# Side-chain replacements in an antibody Fv against a Halobacteriales ester cyclase

The target is an ester cyclase from Halobacteriales.

Target sequence: MTPQTLTTENHEIAERVFTDLLDGHDLALIPDLYAADCALYGMTGPEPIDREEYETFLSMYFEAFPDLSFEIEETISDGDRVGVRWTSRGTHTGELMDLPVTGKPVTVTGLSFIHIDGGMITAVYNNHDRLGLLEQLGAIPDSPRKMVGFVLGQLRGRLARR

Starting Fv, numbered sequentially along each chain: VH: EVQLVESGGGLMRPGGSLKLSCAASGFTFRFFDFSWVRQTPEKRLEWVAYIRYSGSTKYYADTEKGRFTISRDNAKNTLYLQLSSLKIEDTAMYYCVRQISSTRALQYWGQGTSVTVSS VL: DIKMTQSPSSMYASLGERVTFTCKASQDIGNELSWFQQRPGKSPKTLIYRANTLKDGVPSRFSGSGSGQDYSLTISSLEYEDMGVYFCLQSYDVPFTFGGGTKLELK

Structure prediction before any mutation:
Amino acid sequence: MTPQTLTTENHEIAERVFTDLLDGHDLALIPDLYAADCALYGMTGPEPIDREEYETFLSMYFEAFPDLSFEIEETISDGDRVGVRWTSRGTHTGELMDLPVTGKPVTVTGLSFIHIDGGMITAVYNNHDRLGLLEQLGAIPDSPRKMVGFVLGQLRGRLARR
Amino acid sequence: EVQLVESGGGLMRPGGSLKLSCAASGFTFRFFDFSWVRQTPEKRLEWVAYIRYSGSTKYYADTEKGRFTISRDNAKNTLYLQLSSLKIEDTAMYYCVRQISSTRALQYWGQGTSVTVSS
Amino acid sequence: DIKMTQSPSSMYASLGERVTFTCKASQDIGNELSWFQQRPGKSPKTLIYRANTLKDGVPSRFSGSGSGQDYSLTISSLEYEDMGVYFCLQSYDVPFTFGGGTKLELK
């Protein structure tokens, strides 16, 4: 397979992630797109999650934001690497962990760097605006004054638990 | 590596109470739904209870009739089953089972903890 | 409640044979069916979910098939470690219900 043909095929795989899996909410595609030993970084913390955890992670977000959408802003492809800049939009109408349903619309931007080998995704290095998401939902302060109140509330909560 | 370790079983008289625990490690506990499943002395498998990853939704088998309560502590990575008003037919090996919320698939089973109810 | 029927309750097979287990639901369960293996003295182990999806780490000699009310688990070539009891489960509707199991014994 030529380098240009491989780049085109890998670009198409990455596009299916954003159009069919993420924008289309088709979790059944995960075994078709992601290798069994795939490692996904930047989803919850410094440690990667596996593709079983990723399915659950996406399920939580699709339930919380049933209208969650993804738009590809640009891509860069070179062989077995695809970089994607994207924008996601949704309305918070379902349960999301500890957060009460807010009804608020959100717009989140992010970057994904995708490794593909043998036609399967083997790693994803994701970075998205989690702070911006939480600010839009009202879960954390979005000004210095609100930040001071938030910090004091956290300290009071810790003392109350004692 | 996914690990689920049940504890808290024992020998009880009818009418007694026990609290079973399941300590989880090797995965992101707060992402997963859980069930308790028991295996009777006759080796039949019976689903007992289900809890959603957030703890917001719980389901119970009809045979429990409000005697059992499932709960979880996501900060401690621990699942619980409170057994109350125990009956002889509650004698079983109790398993903690991790499942995926989107498919309800039971994926990983613990080693089990034994509960024996006898007079 | 949805009743899950497995028959026969036990069967023999020789090493290398193709073995098929069956499970029948009392209603359509929309492929929300799982298969489990329990080896002697061990806890159950999930093999298949959603009727035909092989769980990661399960050998490829196992496969699932079926739809509606009728489901099958197949071992393409029996190995010694495959001895045990096989259970099906519907997770279509609460309460989730298991079949009675089929014990596989070596001939």
């Amino acid at each position: 397979m030529t380098p240009q043909t491989l780049t085109t095929e890998n670009h198409e795989i990455a596009e299916r992630v954003f159009t069919d899996l993420l924008d289309g909410h088709d979790l059944a595609l995960i075994p078709d797109l992601y290798a069994a030993d795939c490692a996904l970084y930047g989803m919850t913390g410094p440690e990667p999650i596996d593709r079983e955890e990723y399915e659950t992670f996406l399920s939580m977000y699709f339930e919380a934001f049933p209208d969650l959408s993804f738009e590809i802003e640009e891509t860069i492809s070179d062989g077995d690497r695809v970089g994607v800049r994207w924008t996601s939009r949704g309305t918070h109408t379902g349960e999301l962990m500890d957060l009460p349903v807010t009804g608020k619309p959100v717009t989140v931007t992010g970057l994904s760097f995708i490794h593909i080998d043998g036609g399967m995704i083997t790693a994803v290095y994701n970075n998205h605006d989690r702070l911006g998401l939480l600010e839009q939902l009202g879960a954390i302060p979005d000004s210095p004054r609100k930040m001071v109140g938030f910090v004091l509330g956290q300290l009071r909560g810790r003392l109350a638990r004692r | 590596e996914v690990q689920l370790v049940e504890s808290g079983g024992g020998l009880m008289r009818p009418g007694g109470s026990l609290k079973l625990s399941c300590a989880a490690s090797g995965f992101t506990f707060r992402f997963f739904d859980f069930s308790w499943v028991r295996q009777t002395p006759e080796k039949r498998l019976e689903w007992v209870a289900y809890i959603r990853y957030s703890g917001s939704t719980k389901y119970y088998a009809d045979t429990e009739k409000g005697r059992f309560t499932i709960s979880r502590d996501n900060a401690k990575n621990t699942l619980y089953l409170q057994l109350s008003s125990l009956k002889i037919e509650d004698t079983a090996m109790y398993y903690c089972v991790r499942q995926i919320s989107s498919t309800r698939a039971l994926q990983y089973w613990g080693q089990g903890t034994s509960v024996t109810v006898s007079s | 409640d949805i009743k899950m029927t497995q028959s026969p309750s036990s069967m023999y097979a020789s090493l290398g044979e193709r073995v098929t287990f069956t499970c029948k639901a009392s209603q359509d369960i929309g492929n929300e069916l799982s298969w489990f293996q329990q080896r002697p003295g061990k806890s159950p182990k999930t093999l298949i979910y959603r009727a035909n999806t092989l769980k990661d780490g399960v050998p490829s000699r196992f496969s699932g098939s079926g739809s509606g009310q009728d489901y099958s688990l197949t071992i393409s070539s029996l190995e010694y470690e495959d001895m045990g009891v096989y259970f099906c489960l519907q997770s279509y509707d609460v309460p989730f219900t298991f079949g009675g199991g089929t014990k596989l014994e070596l001939k």

All structures and binding effects described here come from computation and, however plausible, have not been measured.

## 1. Heavy-chain p.Ile100Leu

The replacement p.Ile100Leu, in heavy-chain CDR-H3, is predicted to be harmless, with no clear benefit. Isoleucine only grazes target Thr56, whereas its isomer leucine rests against Glu55 of the same helix. Light-chain Arg50 gains a salt bridge to target Glu55, but heavy-chain Phe31 loses contact with target Glu53. These shifts may offset one another, and the starting design remains the current lead.

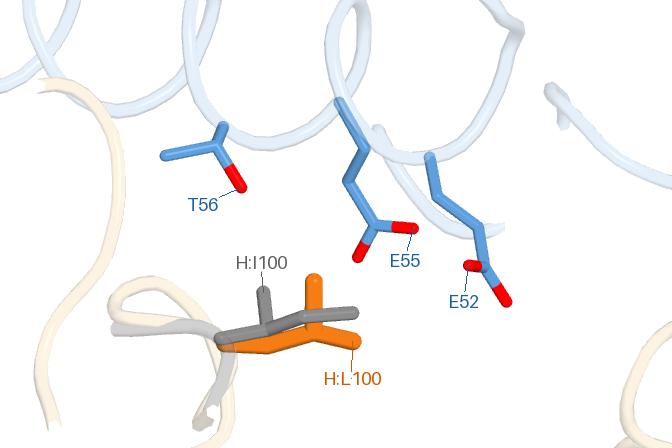
Heavy-chain p.Ile100Leu near target Glu52, Glu55 and Thr56, with the old side chain gray, the new one orange and target residues blue. Throughout, dashed lines are the polar contacts of just the one model drawn; only those that persist from model to model count as bonds in the text.

## 2. Heavy-chain p.Phe31Trp

In heavy-chain CDR-H1, p.Phe31Trp is predicted to be strongly helpful. Phenylalanine lies against target Thr44, Ile49, Glu53, Thr56, Phe57 and Met60. Tryptophan keeps the contacts with Thr44, Ile49, Phe57 and Met60, and its larger ring probably fills this mostly nonpolar patch more completely. Hydrogen bonds also appear from heavy-chain Arg30 to target Thr44 and from heavy-chain Tyr53 to the backbone of target Glu95. This candidate becomes the current lead.

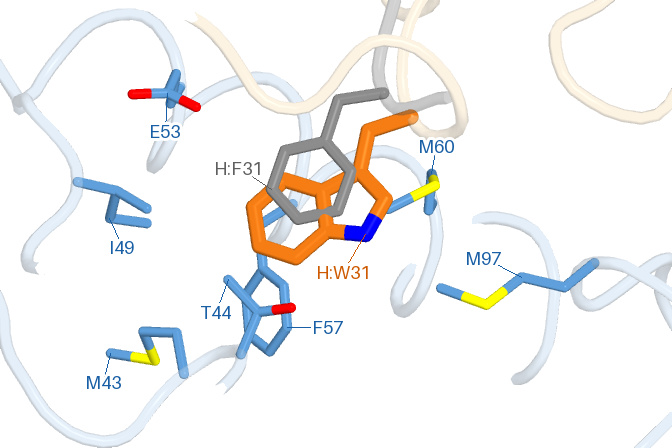
Heavy-chain p.Phe31Trp among target residues including Thr44, Ile49, Phe57 and Met60.

## 3. Heavy-chain p.Arg98His

Heavy-chain p.Arg98His, at the base of CDR-H3, is predicted to be severely harmful. Arginine forms a salt bridge with target Glu52. Histidine is shorter and mostly uncharged at neutral pH, so it is probably a poor partner for that carboxylate. The candidate cannot be placed reliably on the target, which leaves its contacts unknown, and arginine is retained.

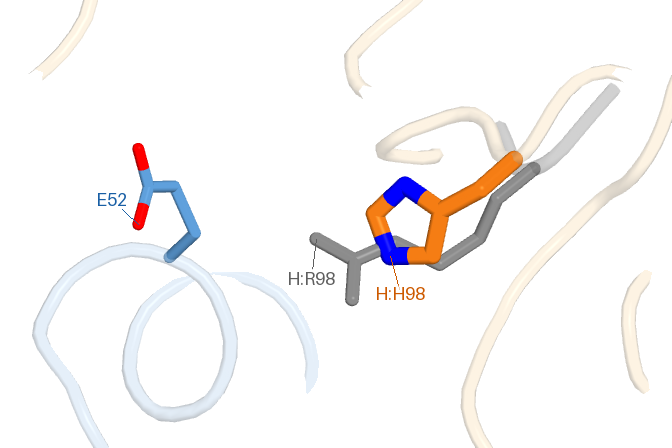
Heavy-chain p.Arg98His with target Glu52.

## 4. Heavy-chain p.Gln107Arg

The candidate carrying p.Gln107Arg in heavy-chain CDR-H3 is predicted to be neutral. Glutamine scarcely reaches target Glu52, while arginine forms salt bridges with both Glu52 and Glu55. However, heavy-chain Tyr108 loses its hydrogen bond to target Glu52, and heavy-chain Tyr53 loses its bond to the target Glu95 backbone. The new charge pairs may therefore largely substitute for existing interactions. The current lead is unchanged.

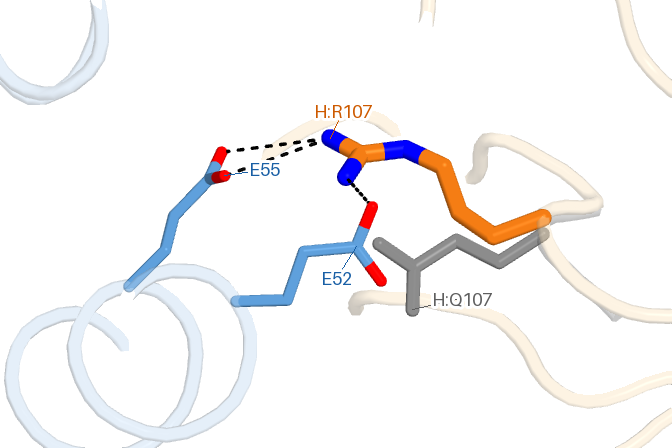
Heavy-chain p.Gln107Arg beside target Glu52 and Glu55.

## 5. Heavy-chain p.Arg52Ser

With p.Arg52Ser in heavy-chain CDR-H2, the effect is predicted to be very harmful. Arginine pairs with target Glu63, in a helix, and Glu95, in a loop, and also lies against the latter. Serine has neither the charge nor the length to span them, a likely reason why no dependable model of the complex emerges. The replacement is dropped.

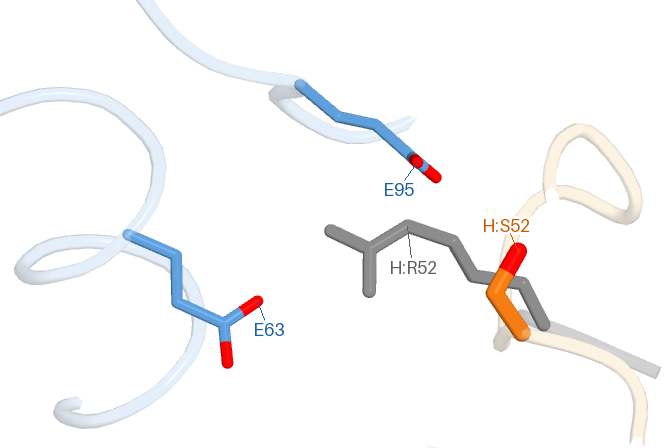
Heavy-chain p.Arg52Ser with target Glu63 and Glu95.

## 6. Heavy-chain p.Thr28Ile

The CDR-H1 replacement p.Thr28Ile in the heavy chain is predicted to be helpful. Threonine hydrogen-bonds to target Glu53 through both its backbone and its side chain, and isoleucine keeps only the backbone bond. Heavy-chain Trp31 now touches target Glu53, while heavy-chain Tyr53 loses its bond to the target Glu95 backbone. The threonine hydroxyl appears dispensable, although the contacts do not clearly explain the gain. Ile28 is carried forward in the current lead.

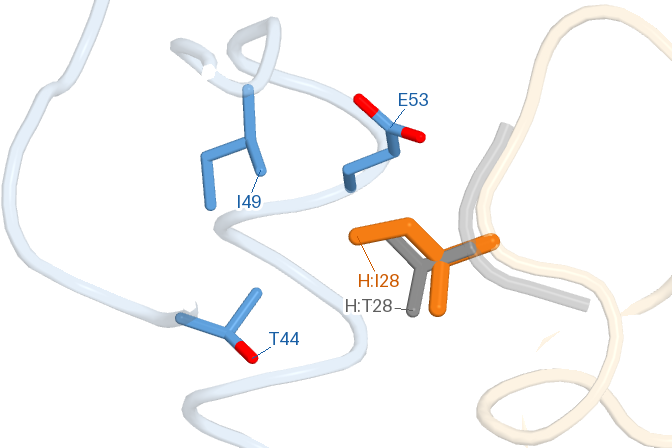
Heavy-chain p.Thr28Ile near target Thr44, Ile49 and Glu53.

## 7. Heavy-chain p.Gln99Glu, p.Ser101Arg and p.Gln107Arg

Together, the heavy-chain CDR-H3 replacements p.Gln99Glu, p.Ser101Arg and p.Gln107Arg are predicted to be helpful. Position 99 has no lasting contact with the target before or after. At position 101, serine's hydrogen bond to target Ser59 gives way to arginine's packing and salt bridge with target Glu63. Arg107 again pairs with target Glu52 and Glu55, and heavy-chain Tyr108 again loses its hold on target Glu52.

Added positive charge plausibly suits this acidic helix. Since p.Gln107Arg alone is neutral in an earlier background, Arg101 is a possible contributor, but no candidate isolates it. All three replacements enter the current lead.

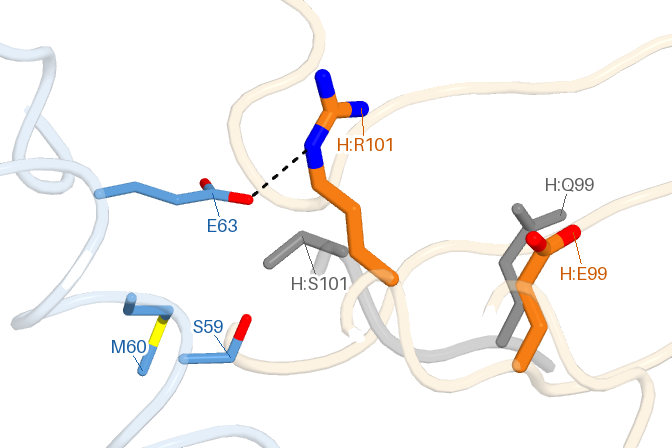
Heavy-chain p.Ser101Arg and p.Gln99Glu with target Ser59, Met60 and Glu63.

## 8. Heavy-chain p.Trp31Met and p.Ile100Leu, light-chain p.Val94Thr

Combining heavy-chain p.Trp31Met and p.Ile100Leu with light-chain p.Val94Thr is predicted to be highly harmful. Methionine at position 31 touches only target Glu53 and Met60, giving up tryptophan's contacts with Thr44, Ile49, Thr56 and Phe57 and its backbone hydrogen bond to Thr56. Leu100 keeps isoleucine's contact with target Glu55 but not those with Glu52 and Thr56. Light-chain position 94, in CDR-L3, engages the target in neither form.

Loss of the broad aromatic ring is the likeliest cause, given the result of candidate 2, although the other replacements may contribute. This combination is discarded.

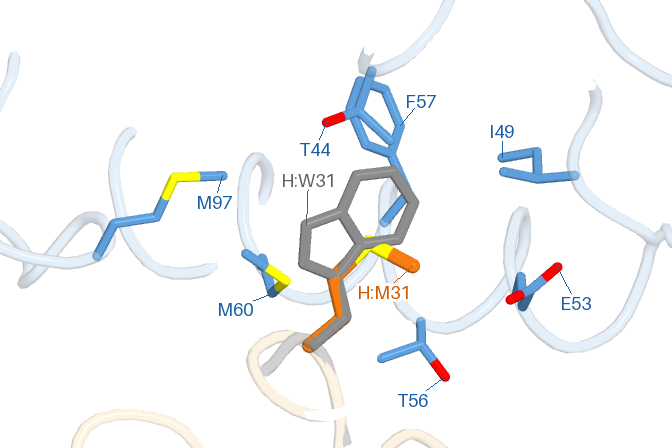
Heavy-chain p.Trp31Met among target residues including Thr44, Ile49, Glu53, Phe57 and Met60.

## 9. Heavy-chain p.Tyr53Phe

For p.Tyr53Phe in heavy-chain CDR-H2, the change is predicted to be strongly harmful. Tyrosine sits against target Met60 and Met97 and hydrogen-bonds to the Met97 backbone. Phenylalanine preserves both methionine contacts and adds one with target Glu95, but the hydrogen bond disappears. Because the side chains differ only by a hydroxyl, that group probably anchors the ring to the target loop in a way that packing cannot replace. The current lead keeps tyrosine.

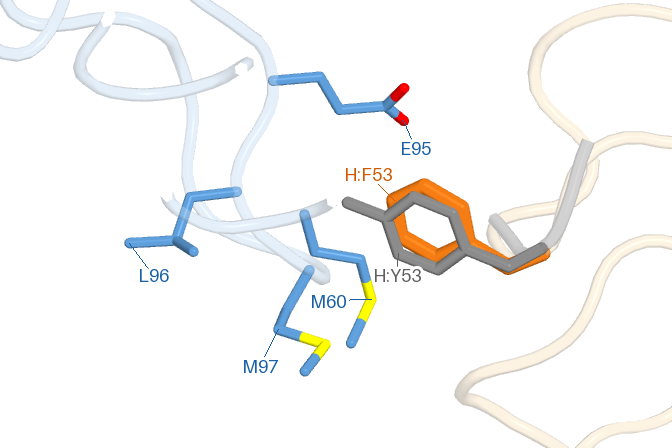
Heavy-chain p.Tyr53Phe beside target Met60, Glu95, Leu96 and Met97.

## 10. Heavy-chain p.Ile28Leu and p.Tyr53His, light-chain p.Lys55Phe

The candidate with heavy-chain p.Ile28Leu and p.Tyr53His and light-chain p.Lys55Phe is predicted to be severely harmful. In the current lead, Ile28 contacts target Glu53, Tyr53 engages target Met60 and Met97, and light-chain Lys55, in CDR-L2, only brushes target Glu52. The new complex is too uncertain for contacts to be assigned. Histidine may be too short to reproduce tyrosine's backbone bond, consistent with candidate 9, but the three effects cannot be separated. None of these replacements is kept.

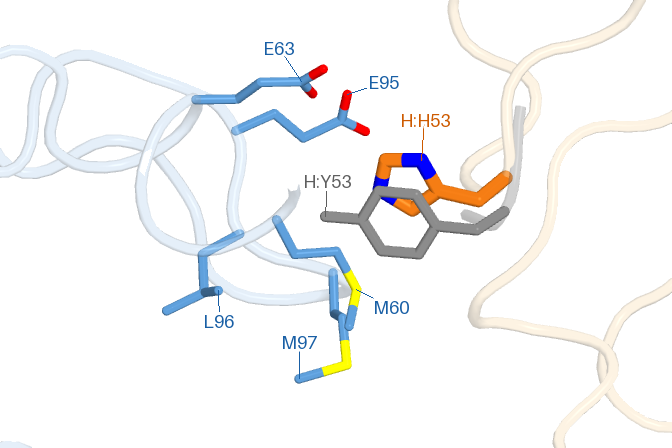
Heavy-chain p.Tyr53His near target Met60, Glu63, Glu95, Leu96 and Met97.

## 11. Heavy-chain p.Ser54Asn and p.Ser56Asn

The paired heavy-chain CDR-H2 replacements p.Ser54Asn and p.Ser56Asn are predicted to be harmless but bring no clear advantage. Both serines hydrogen-bond to target Glu95, as do both asparagines. Asn54 adds a bond to the target Met97 backbone, and Asn56 also leans against Glu95. Elsewhere, light-chain Asp56 comes close to the like-charged target Glu52, which may offset those additions. Either kind of small polar side chain seems to satisfy Glu95, and the serines stay.

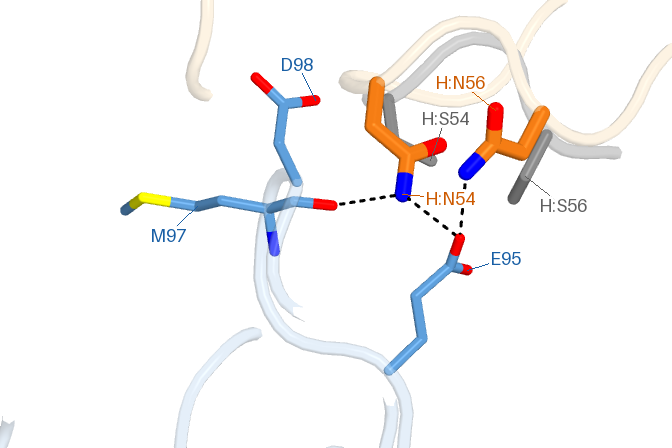
Heavy-chain p.Ser54Asn and p.Ser56Asn with target Glu95, Met97 and Asp98.

## 12. Heavy-chain p.Ile100Leu and p.Ala105Ser

Introduced together in heavy-chain CDR-H3, p.Ile100Leu and p.Ala105Ser are predicted to be helpful. Leucine keeps isoleucine's contacts with target Glu52 and Glu55 and releases Thr56. Neither alanine nor serine at position 105 makes persistent contact with the target. Heavy-chain Arg101 now lies against target Ser59 and hydrogen-bonds to its side chain and backbone, while heavy-chain Arg107 loses its salt bridge to target Glu55.

The loop may settle better along the helix. Leu100 alone is neutral in the starting design, so the gain could reflect Ser105, the altered surroundings of Leu100, or both. The pair joins the current lead.

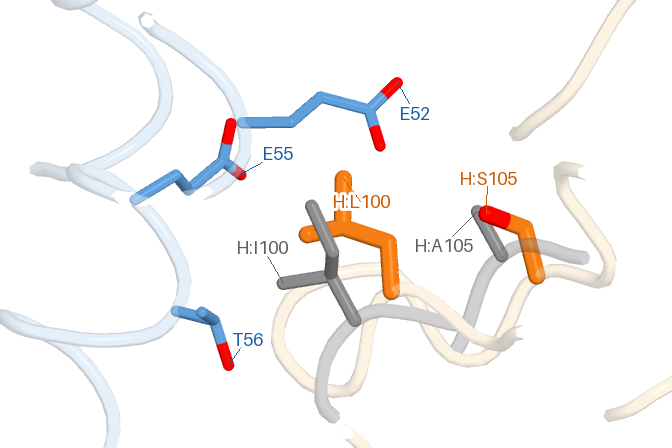
Heavy-chain p.Ile100Leu and p.Ala105Ser with target Glu52, Glu55 and Thr56.

## 13. Heavy-chain p.Ile28Lys

Heavy-chain p.Ile28Lys, in CDR-H1, is predicted to be harmful. Lysine preserves the backbone hydrogen bond to target Glu53 and extends to target Thr44 and Ile49, but forms no salt bridge. Placing an unpaired charge beside these uncharged residues may cost more than the added contact returns. Isoleucine remains in the current lead.

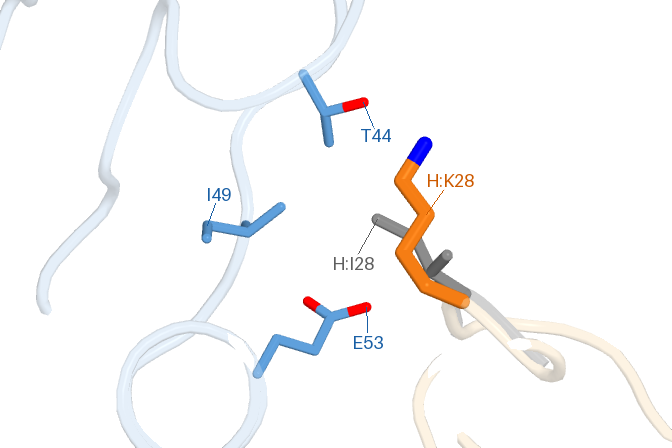
Heavy-chain p.Ile28Lys near target Thr44, Ile49 and Glu53.

## 14. Heavy-chain p.Tyr53Val

In heavy-chain CDR-H2, p.Tyr53Val is predicted to be very harmful. Valine lacks both the ring that meets target Met60 and Met97 and the hydroxyl that presumably bonds to the Met97 backbone. No trustworthy binding arrangement is obtained, so this explanation rests on tyrosine's contacts. The current lead stands.

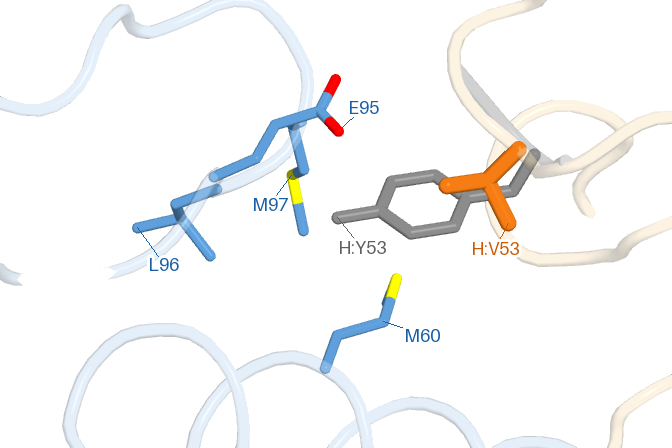
Heavy-chain p.Tyr53Val, laid onto the earlier design's pose, with target Met60, Glu95, Leu96 and Met97.

## Final design and the target's preferences

Candidate 12 is the best design overall, with a confidently modelled interface and a large predicted improvement over the start. It carries heavy-chain p.Thr28Ile, p.Phe31Trp, p.Gln99Glu, p.Ile100Leu, p.Ser101Arg, p.Ala105Ser and p.Gln107Arg, and its light chain is unchanged.

Final Fv: VH: EVQLVESGGGLMRPGGSLKLSCAASGFIFRWFDFSWVRQTPEKRLEWVAYIRYSGSTKYYADTEKGRFTISRDNAKNTLYLQLSSLKIEDTAMYYCVRELRSTRSLRYWGQGTSVTVSS VL: DIKMTQSPSSMYASLGERVTFTCKASQDIGNELSWFQQRPGKSPKTLIYRANTLKDGVPSRFSGSGSGQDYSLTISSLEYEDMGVYFCLQSYDVPFTFGGGTKLELK

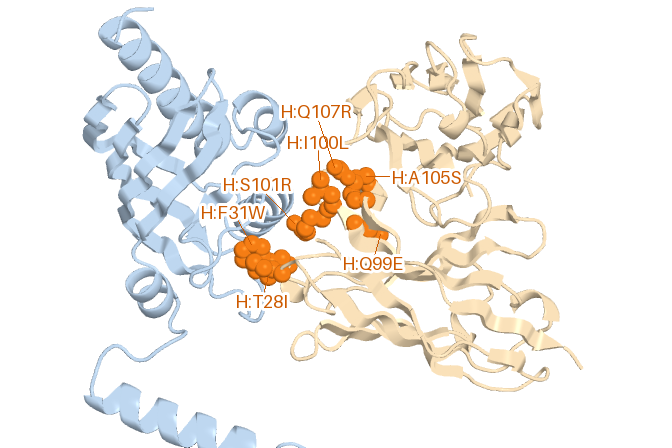
The whole final complex, with the target pale blue, the binder pale orange and side chains that differ from the start as orange spheres.

The predictions favor two aromatic anchors in the heavy chain. Position 31 does best with tryptophan, against the patch around target Thr44, Ile49, Phe57 and Met60. Position 53 does best with tyrosine, which combines methionine packing with a hydrogen bond to the target Met97 backbone.

Around these anchors, the target's glutamates favor long, positively charged partners: heavy-chain Arg52 for Glu63 and Glu95, and heavy-chain Arg98 for Glu52. Heavy-chain Arg101 and Arg107 extend this pattern, though their benefit is seen only in combination. Small hydrogen-bonding residues suit heavy-chain positions 54 and 56, isoleucine is preferred at 28, and either leucine or isoleucine fits at 100. The light chain contributes mainly a salt bridge from Asp56 to target Arg51.

The predictions argue against shrinking the ring at heavy-chain position 31, removing the hydroxyl at 53, replacing the arginines at 52 or 98 with shorter neutral residues, or placing lysine at 28. Additional contacts alone do not ensure better predicted binding.